The starting design is a 93-residue helical minibinder that rests mainly its third and fourth helices against its target, a DUF2795 domain-containing protein from Microbacterium.

Target: MANDPVTRIELYYAIENAFTSPPTDAAALIAAAREHHARPEIIDVLGNLPEGEQFRRLRDVWEHFPDMPTGAVDTLKPTAEGQN

Starting binder: SNFLKLLLMIQKMKKYAKKVVRVLKKIAKEFPKAKDKAREAIKIYKKIEKSNDEEELSFLIKQLLHIGIRQLQKYPKYKKIGFEPIDKLIELL

Predicted starting complex, target first:
């Protein structure tokens, strides 16, 4: 049985808008993810980020998740209704 | 050197951006409704190819990734080959 792990593509898609005016922080990343209607697992992952740290580039975020899965896992679920 | 590392990163960005466009062109070949997005991605890639500015490249690649991810959601047959270069670009941003 597959648990749907949070992947880099899924996380990127949820938070990318927070990097239009860098630097950003964990609160802004979470806000962007909520606006994207990201599932709760993505919010939980972002909650592990240090509250006071600023992120200039997306790769600064990956430093906190070095083992986050990549690849062709079906990480972007098509849905007729937004889920969070 | 840091300059050499930056040049190699830019080269990788261009390489994987080209691969994303290649997948979008394959989608457009099979699904004519995808042609407009493939043309848009090609236009963005031409700007990527000419750029050596890391900040400009980051912006253009984010635009390209937005198209790529959305098209792979619409045409999931291509997810496996399409998400590989997308993952590589995300690692570089």
């Amino acid at each position: 049985m597959a648990n749907d792990p949070v992947t880099r593509i899924e996380l990127y898609y949820a938070i990318e808008n927070a990097f239009t005016s860098p630097p950003t922080d964990a609160a802004a990343l979470i806000a962007a993810a909520r606006e994207h209607h990201a599932r709760p697992e993505i919010i939980d992952v972002l909650g592990n980020l240090p509250e006071g740290e600023q992120f200039r580039r997306l790769r600064d975020v990956w430093e906190h998740f070095p083992d986050m899965p990549t690849g062709a896992v079906d990480t972007l679920k098509p849905t007729a209704e937004g889920q969070n | 050197s840091n300059f050499l590392k930056l040049l190699l990163m830019i080269q990788k960005m261009k390489k994987y951006a080209k691969k994303v466009v290649r997948v979008l062109k394959k989608i457009a070949k099979e699904f004519p409704k995808a042609k407009d997005k493939a043309r848009e991605a090609i236009k963005i890639y031409k700007k990527i190819e000419k750029s050596n500015d890391e900040e400009e490249l980051s912006f253009l690649i984010k635009q390209l990734l937005h198209i790529g991810i959305r098209q792979l959601q619409k045409y999931p047959k291509y997810k496996k080959i399409g998400f590989e270069p997308i993952d590589k670009l995300i690692e570089l941003l």

The binder's Leu65, Ile69, Ile90 and Leu93 gather around the target's Tyr12, while binder Glu54 pairs with target Arg57 and Arg59. All structures and effects here come from comparing computer predictions, with nothing measured. Each candidate edits the parent sequence, meaning the best binder so far.

What does Leu92Lys do to a residue whose backbone hydrogen-bonds to target Arg59? Predicted binding is reduced, and no reliable placement emerges. Lysine could offer the same backbone bond, so that contact does not explain the loss.

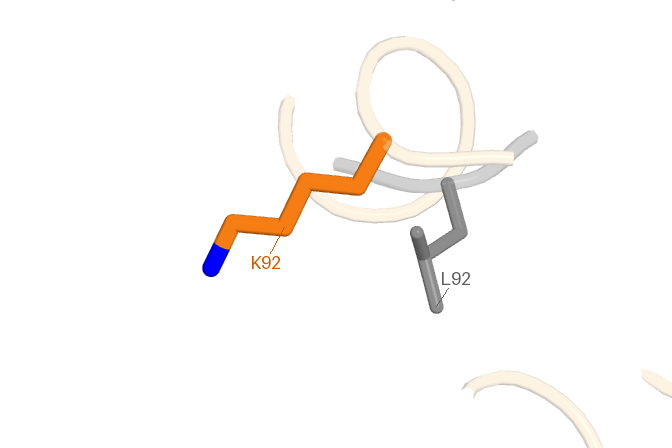
Leu92Lys overlaid on the parent's pose, with the old side chain gray, the new orange, and no target residue (otherwise blue) near enough to draw. Here and below, any dashes link polar atoms that lie close in one sampled model; the description keeps to bonds found in a majority of the models.

How do Lys79His, Ile90Pro, Glu91Ala and Leu93Val fare together? Lys79 grazes target Asp74, Glu91 pairs with target Arg8, and Ile90 and Leu93 cover the target's Ile9, Tyr12, Leu58 and Trp62. The modelled interaction gets weaker and the pose uncertain. Proline may disturb helix 4, though no edit is isolated.

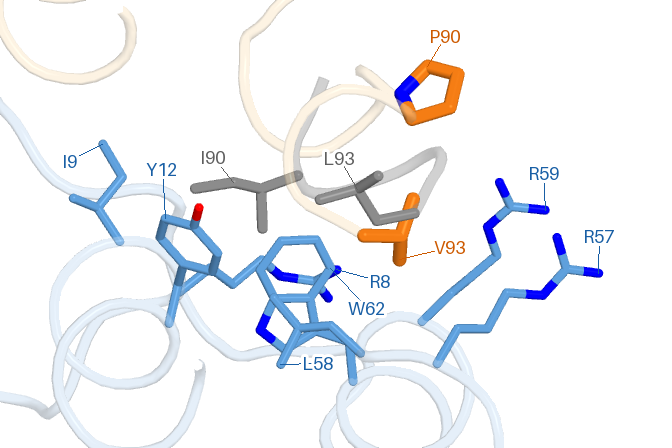
Leu93Val and Ile90Pro near target Ile9, Tyr12, Leu58 and Trp62.

What about Lys62Pro, Leu65Glu, Arg70Ala and Leu93Tyr? Both leucines touch target Tyr12, while Lys62 and Arg70 make only glancing contacts. This is a poorer predicted binder, with no dependable pose. A helical proline or a charge in the hydrophobic patch could be responsible.

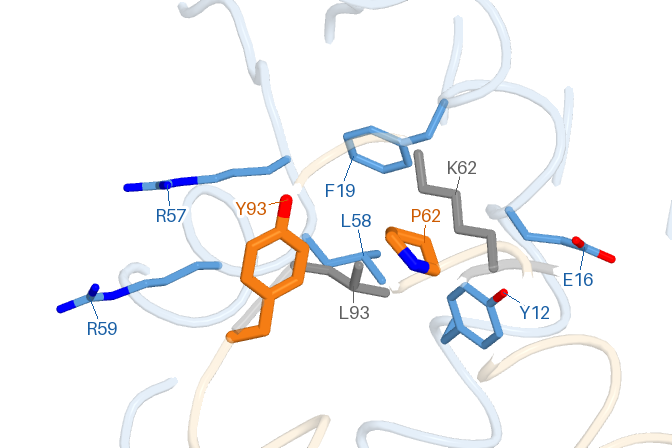
Leu93Tyr and Lys62Pro near target Tyr12, Glu16 and Leu58.

Does Lys62Arg matter, where lysine only brushes target Tyr12, Glu16 and Phe19? Predicted binding is improved, and the edit enters the parent sequence. Arginine lies against target Phe19 and hydrogen-bonds to its backbone, probably helped by its longer reach and extra donors.

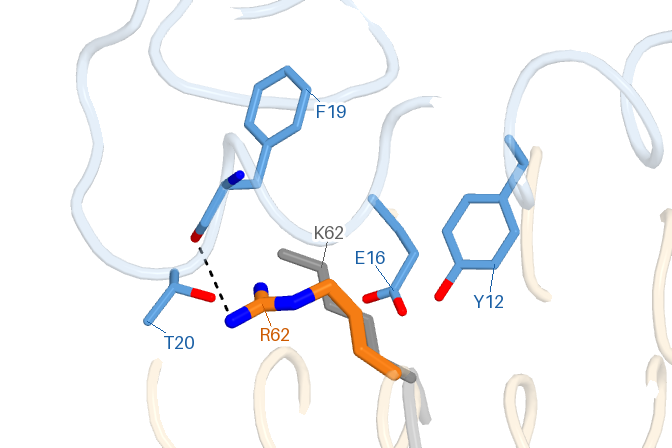
Lys62Arg beside target Tyr12, Glu16, Phe19 and Thr20.

What follows from Tyr75Ser, Glu91Lys and Leu93Tyr? Tyr75 has no steady partner, Glu91 skims target Arg8 and Arg59, and Leu93 contacts target Tyr12 and Leu58. The modelled interaction gets much weaker, leaving no trustworthy pose. Lysine may repel the arginines, and tyrosine may crowd leucine's site.

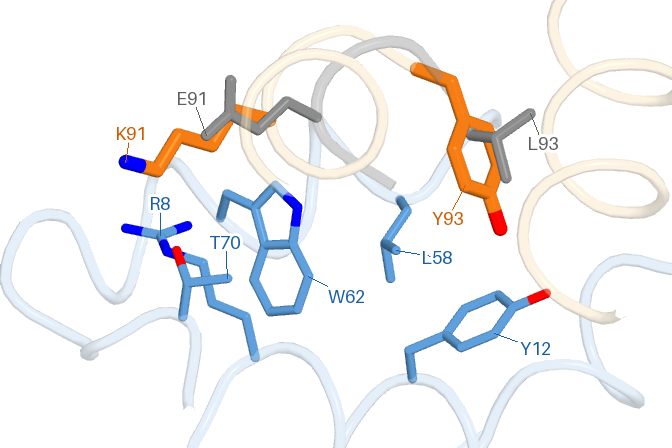
Leu93Tyr and Glu91Lys near target Arg8, Tyr12 and Leu58.

What if Phe83Asn removes a helix 4 ring that touches target Ile9, Gly71 and Leu76? The edit is predicted to destabilize the complex. Asparagine meets target Ala72 instead, and binder Asp87 loses its hold on target Ile9 and Gly71. A new bond from binder His66 to target Glu16 apparently cannot compensate.

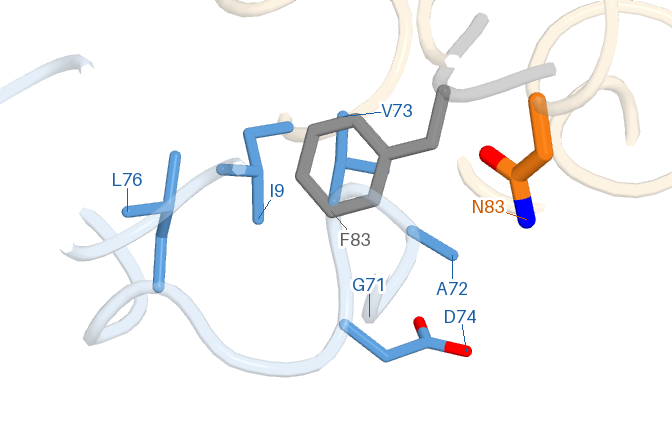
Phe83Asn among target Ile9, Gly71, Ala72 and Leu76.

How does a candidate with Glu55Asp, Glu56Ala, His66Arg and Asp87Asn do? Neither glutamate has a steady contact, His66 leans on target Tyr13, and Asp87 touches target Ile9, Thr70 and Gly71. It is a better predicted binder, and all four edits stay. Asp55 forms a salt bridge with target Arg57, while Asn87 keeps a hydrogen bond to the target's Gly71 backbone. Binder Glu91 and Leu93 also gain bonds to target Arg8 and Arg59, respectively. Better charge pairing may help, but the credit cannot be divided.

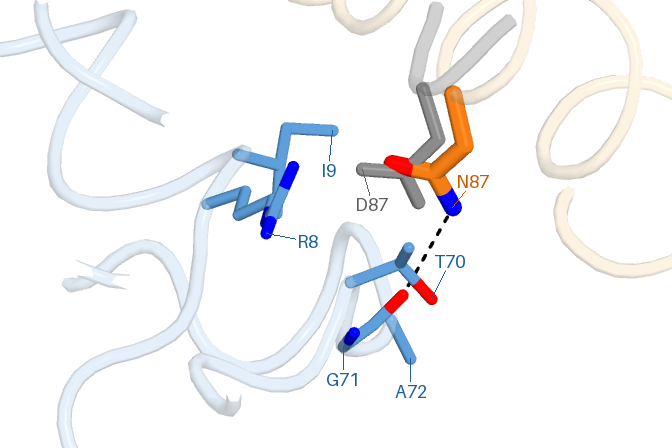
Asp87Asn beside target Ile9, Thr70 and Gly71.

What comes of Asn87Gln, lengthening the side chain that bonds to target Gly71? Predicted binding is reduced. Glutamine still touches target Thr70 but loses that bond, perhaps by overreaching, and binder Glu91 trades target Arg8 for Thr70.

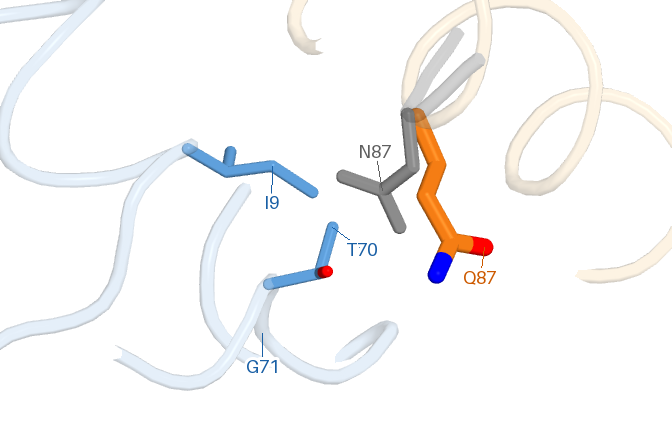
Asn87Gln with target Ile9, Thr70 and Gly71.

How does Phe83Asn behave in the current parent sequence, where the ring rests only on target Ala72? The modelled interaction gets stronger, and the edit is kept. Asparagine retains that contact and adds a hydrogen bond to the target's Val73 backbone. The reversal suggests that the ring now has less packing to give up.

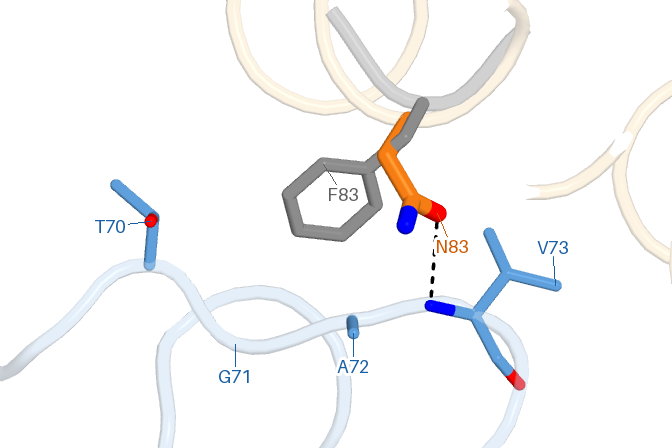
Phe83Asn beside target Gly71, Ala72 and Val73.

What do Glu54Ala, Ile90Thr and Leu93Phe do? Glu54 bridges target Arg57 and Arg59, and the other two cover the patch around target Tyr12. Predicted binding is sharply reduced, and the binder finds no convincing position. Lost salt bridges and altered hydrophobic packing are both plausible causes.

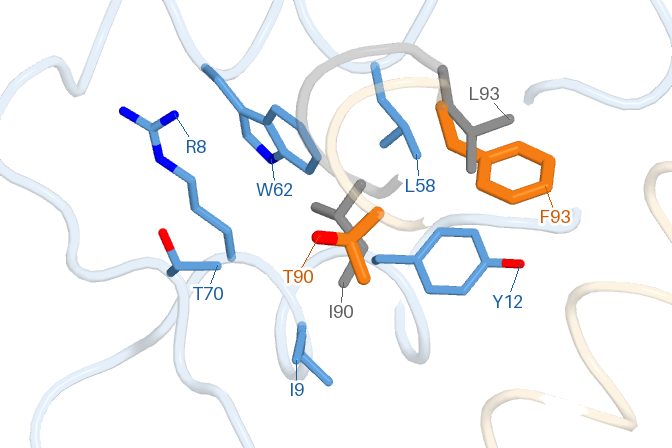
Leu93Phe and Ile90Thr near target Tyr12, Leu58 and Trp62.

And Arg66Thr, Lys79Phe and Asn87Gly? Arg66 bonds to target Glu16 and Asn17, Lys79 touches target Asp74, and Asn87 bonds to target Gly71. The trio is predicted to stabilize the complex and is carried forward. Thr66 and Gly87 make little contact, but Phe79 covers target Val73 and Asp74, and binder Asn83 picks up the Gly71 backbone. Together they may let helix 4 fit this target loop better.

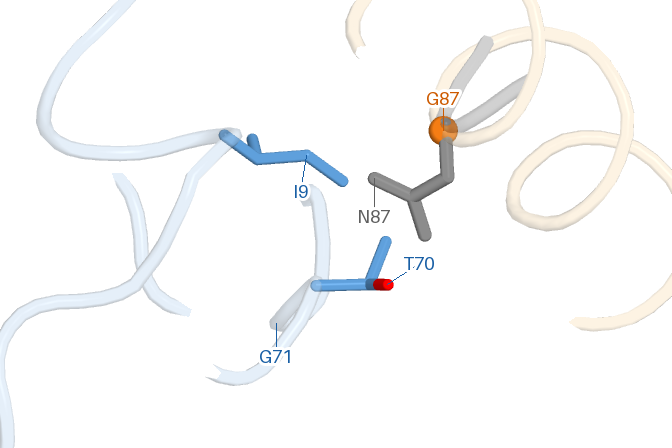
Asn87Gly near target Ile9, Thr70 and Gly71.

Where do Met9Tyr, Phe79Trp, Glu91Arg and Leu93Ala lead? Met9 touches target Arg59, Phe79 covers target Val73, Glu91 bonds to target Thr70, and Leu93 meets target Tyr12 and Leu58. The result is a far poorer predicted binder with an unresolved pose. Shrinking Leu93 or placing a positive charge near target Arg8 could contribute.

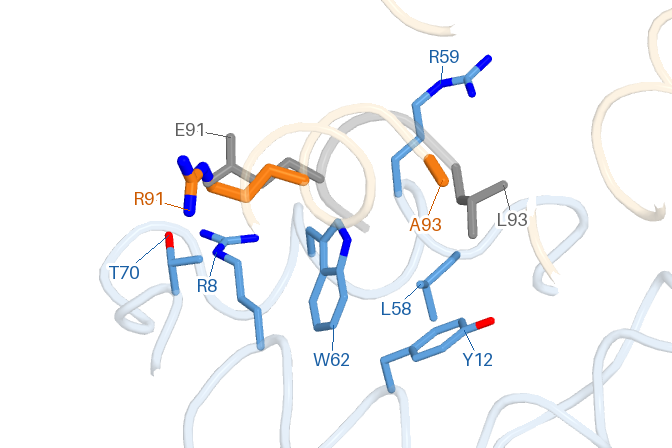
Leu93Ala and Glu91Arg overlaid on the parent's pose, near target Arg8, Tyr12 and Leu58.

What happens when Gly87Asn restores a side chain where glycine hardly reaches target Ile9 and Thr70? The modelled interaction gets much weaker. Asn87 bonds to the target's Gly71 backbone again, while binder Asn83 loses its own bond there. The two asparagines seem to compete for one site.

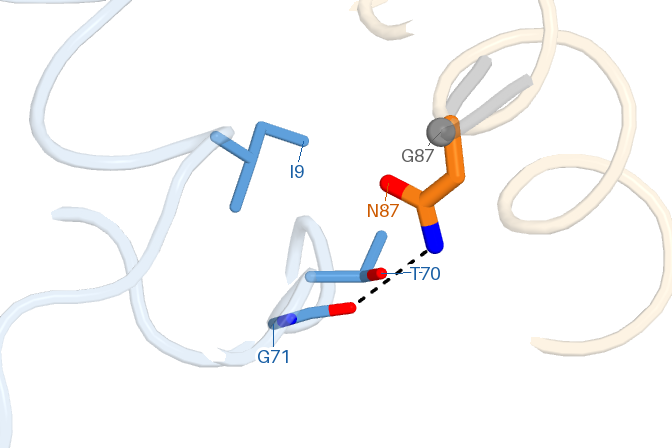
Gly87Asn beside target Ile9, Thr70 and Gly71.

Does Gln73Met change things in helix 3, where glutamine skims target Tyr13, Val73 and Leu76 through Pro78? Predicted binding is essentially unchanged, so glutamine stays. Methionine settles against target Tyr13, Leu76 and Pro78, but the added contact brings no evident benefit.

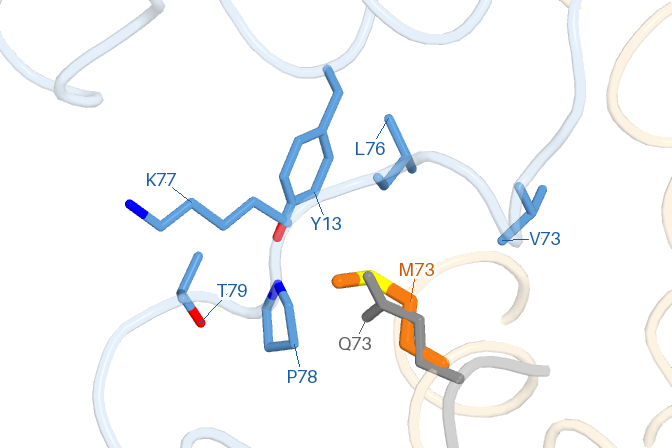
Gln73Met near target Tyr13, Leu76 and Pro78.

What of Ile69Phe, enlarging a residue seated on target Tyr12, Tyr13 and Val73? The modelled interaction stays about the same, and isoleucine is retained. The ring keeps those partners and adds target Ile9 and Leu76, suggesting room for bulk but little need for it.

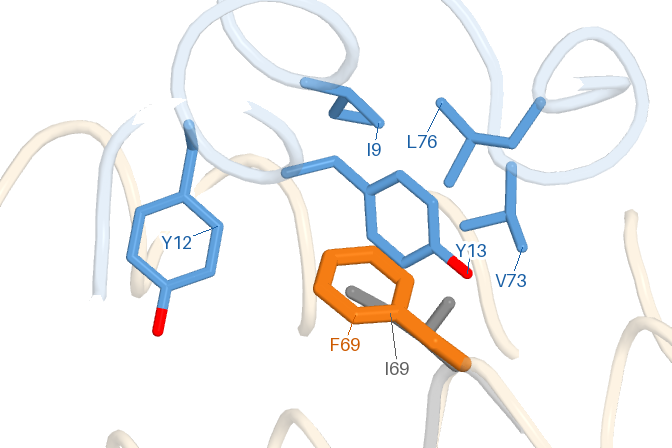
Ile69Phe among target Ile9, Tyr12, Tyr13, Val73 and Leu76.

How do Met9Leu, Arg62Lys, Phe79Arg and Asn83Glu combine? Met9 touches target Arg59, Arg62 now bonds to target Glu16 and Thr20, and Phe79 and Asn83 hold the target from Gly71 to Asp74. Predicted binding is reduced. Leu9 and Lys62 make only faint contact, Arg79 keeps its predecessor's partners, and Glu83 loses the Gly71 bond and sits near target Asp74. Lost bonds and repulsion between the acids may both count.

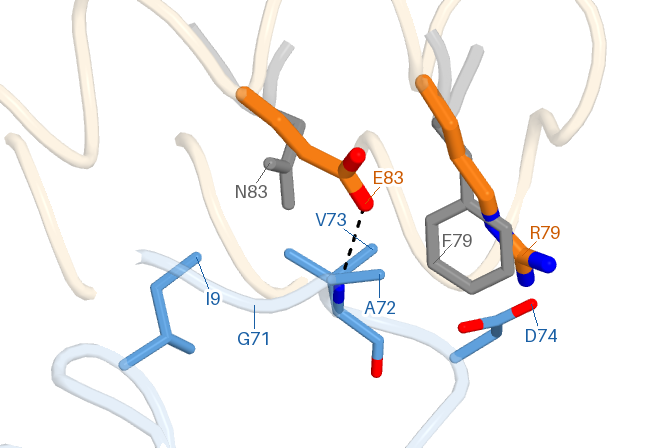
Asn83Glu and Phe79Arg beside target Gly71, Val73 and Asp74.

What does Leu93Lys do alone, at the terminal residue lying against target Tyr12 and Leu58? It is predicted to destabilize the complex severely. Lysine keeps target Leu58 and the backbone bond to target Arg59 but leaves Tyr12, and binder Asn83 loses target Gly71. A charged chain probably cannot replace leucine's branched, oily surface.

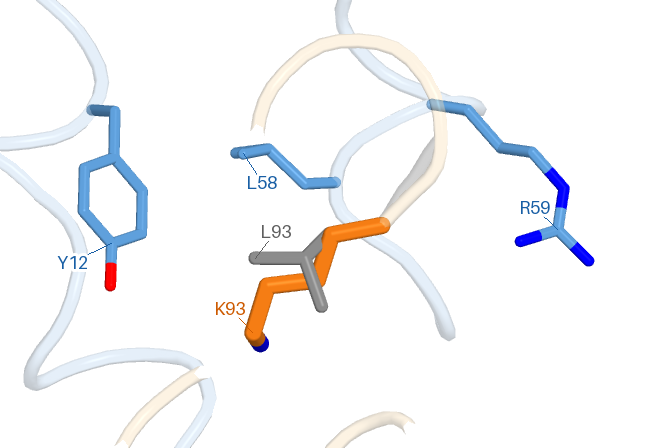
Leu93Lys with target Tyr12, Leu58 and Arg59.

How does Ile69Tyr suit the site formed by target Tyr12, Tyr13 and Val73? This candidate is a poorer predicted binder. Tyrosine contacts target Tyr13 and Leu76 but gives up the other two. Since phenylalanine is tolerated, the hydroxyl is a likelier problem than the ring.

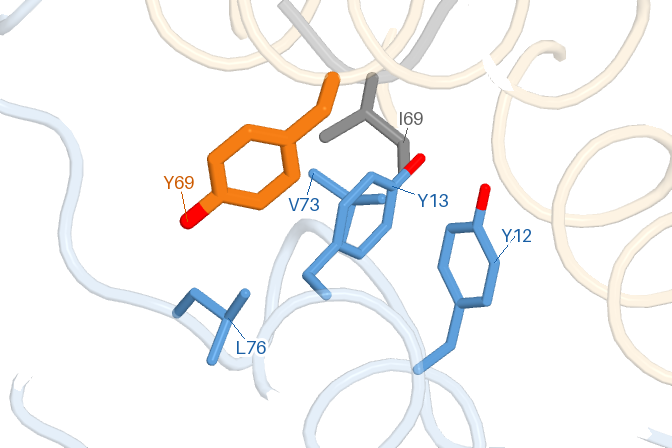
Ile69Tyr among target Tyr12, Tyr13, Val73 and Leu76.

What about Ile90Trp, where isoleucine nestles among target Arg8, Ile9, Tyr12 and Trp62? Predicted binding is greatly reduced, with no reliable arrangement of the complex. Tryptophan is probably too large for this site.

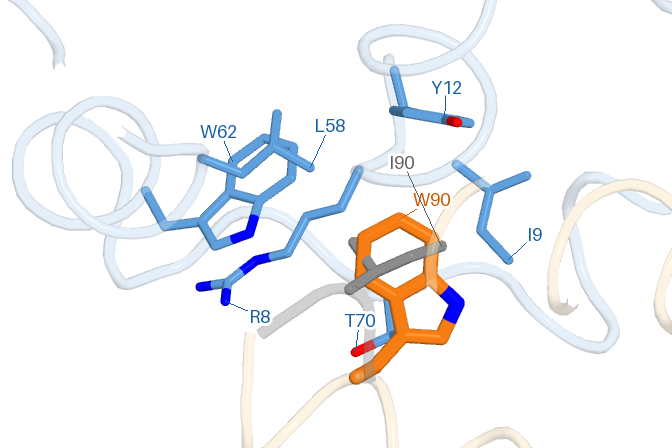
Ile90Trp near target Arg8, Ile9, Tyr12 and Trp62.

The best design overall carries Glu55Asp, Glu56Ala, Lys62Arg, His66Thr, Lys79Phe, Phe83Asn and Asp87Gly. It is a far better predicted binder than the start, with a confidently modelled interface.

Final binder: SNFLKLLLMIQKMKKYAKKVVRVLKKIAKEFPKAKDKAREAIKIYKKIEKSNDEDALSFLIRQLLTIGIRQLQKYPKYFKIGNEPIGKLIELL

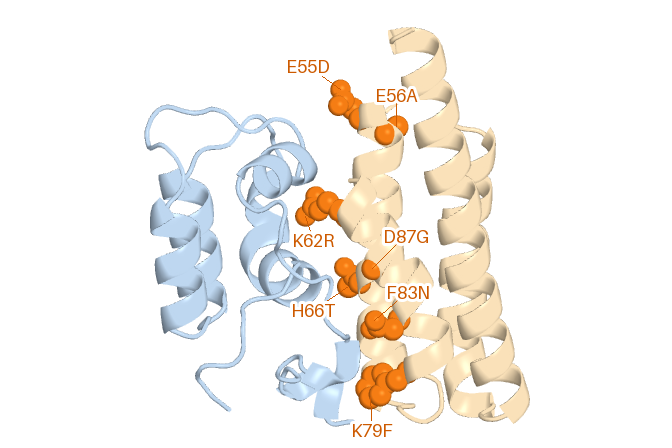
The final complex, with the target pale blue, the binder pale orange and changed side chains as orange spheres.

Against this target, the predictions favor a hydrophobic center of binder Leu65, Ile69, Ile90 and Leu93 around target Tyr12. Position 69 also accepts phenylalanine, but every candidate altering 90 or 93 loses ground, though most carry other edits too. Around that center they favor complementary charges, with acids at binder 54 and 55 facing the target's Arg57 and Arg59 patch, and arginine at 62 reaching target Glu16. Along the target's Gly71 to Asp74 stretch, the preferred binder combination is Phe79 for packing, Asn83 for bonds to the target backbone, and Gly87, apparently to leave room.

The predictions argue against lysine at binder 92 or 93, tryptophan at 90, tyrosine at 69 and, less certainly, prolines in the contacting helices. They also disfavor returning asparagine to 87 in the final setting, so positions 83 and 87 are best chosen together.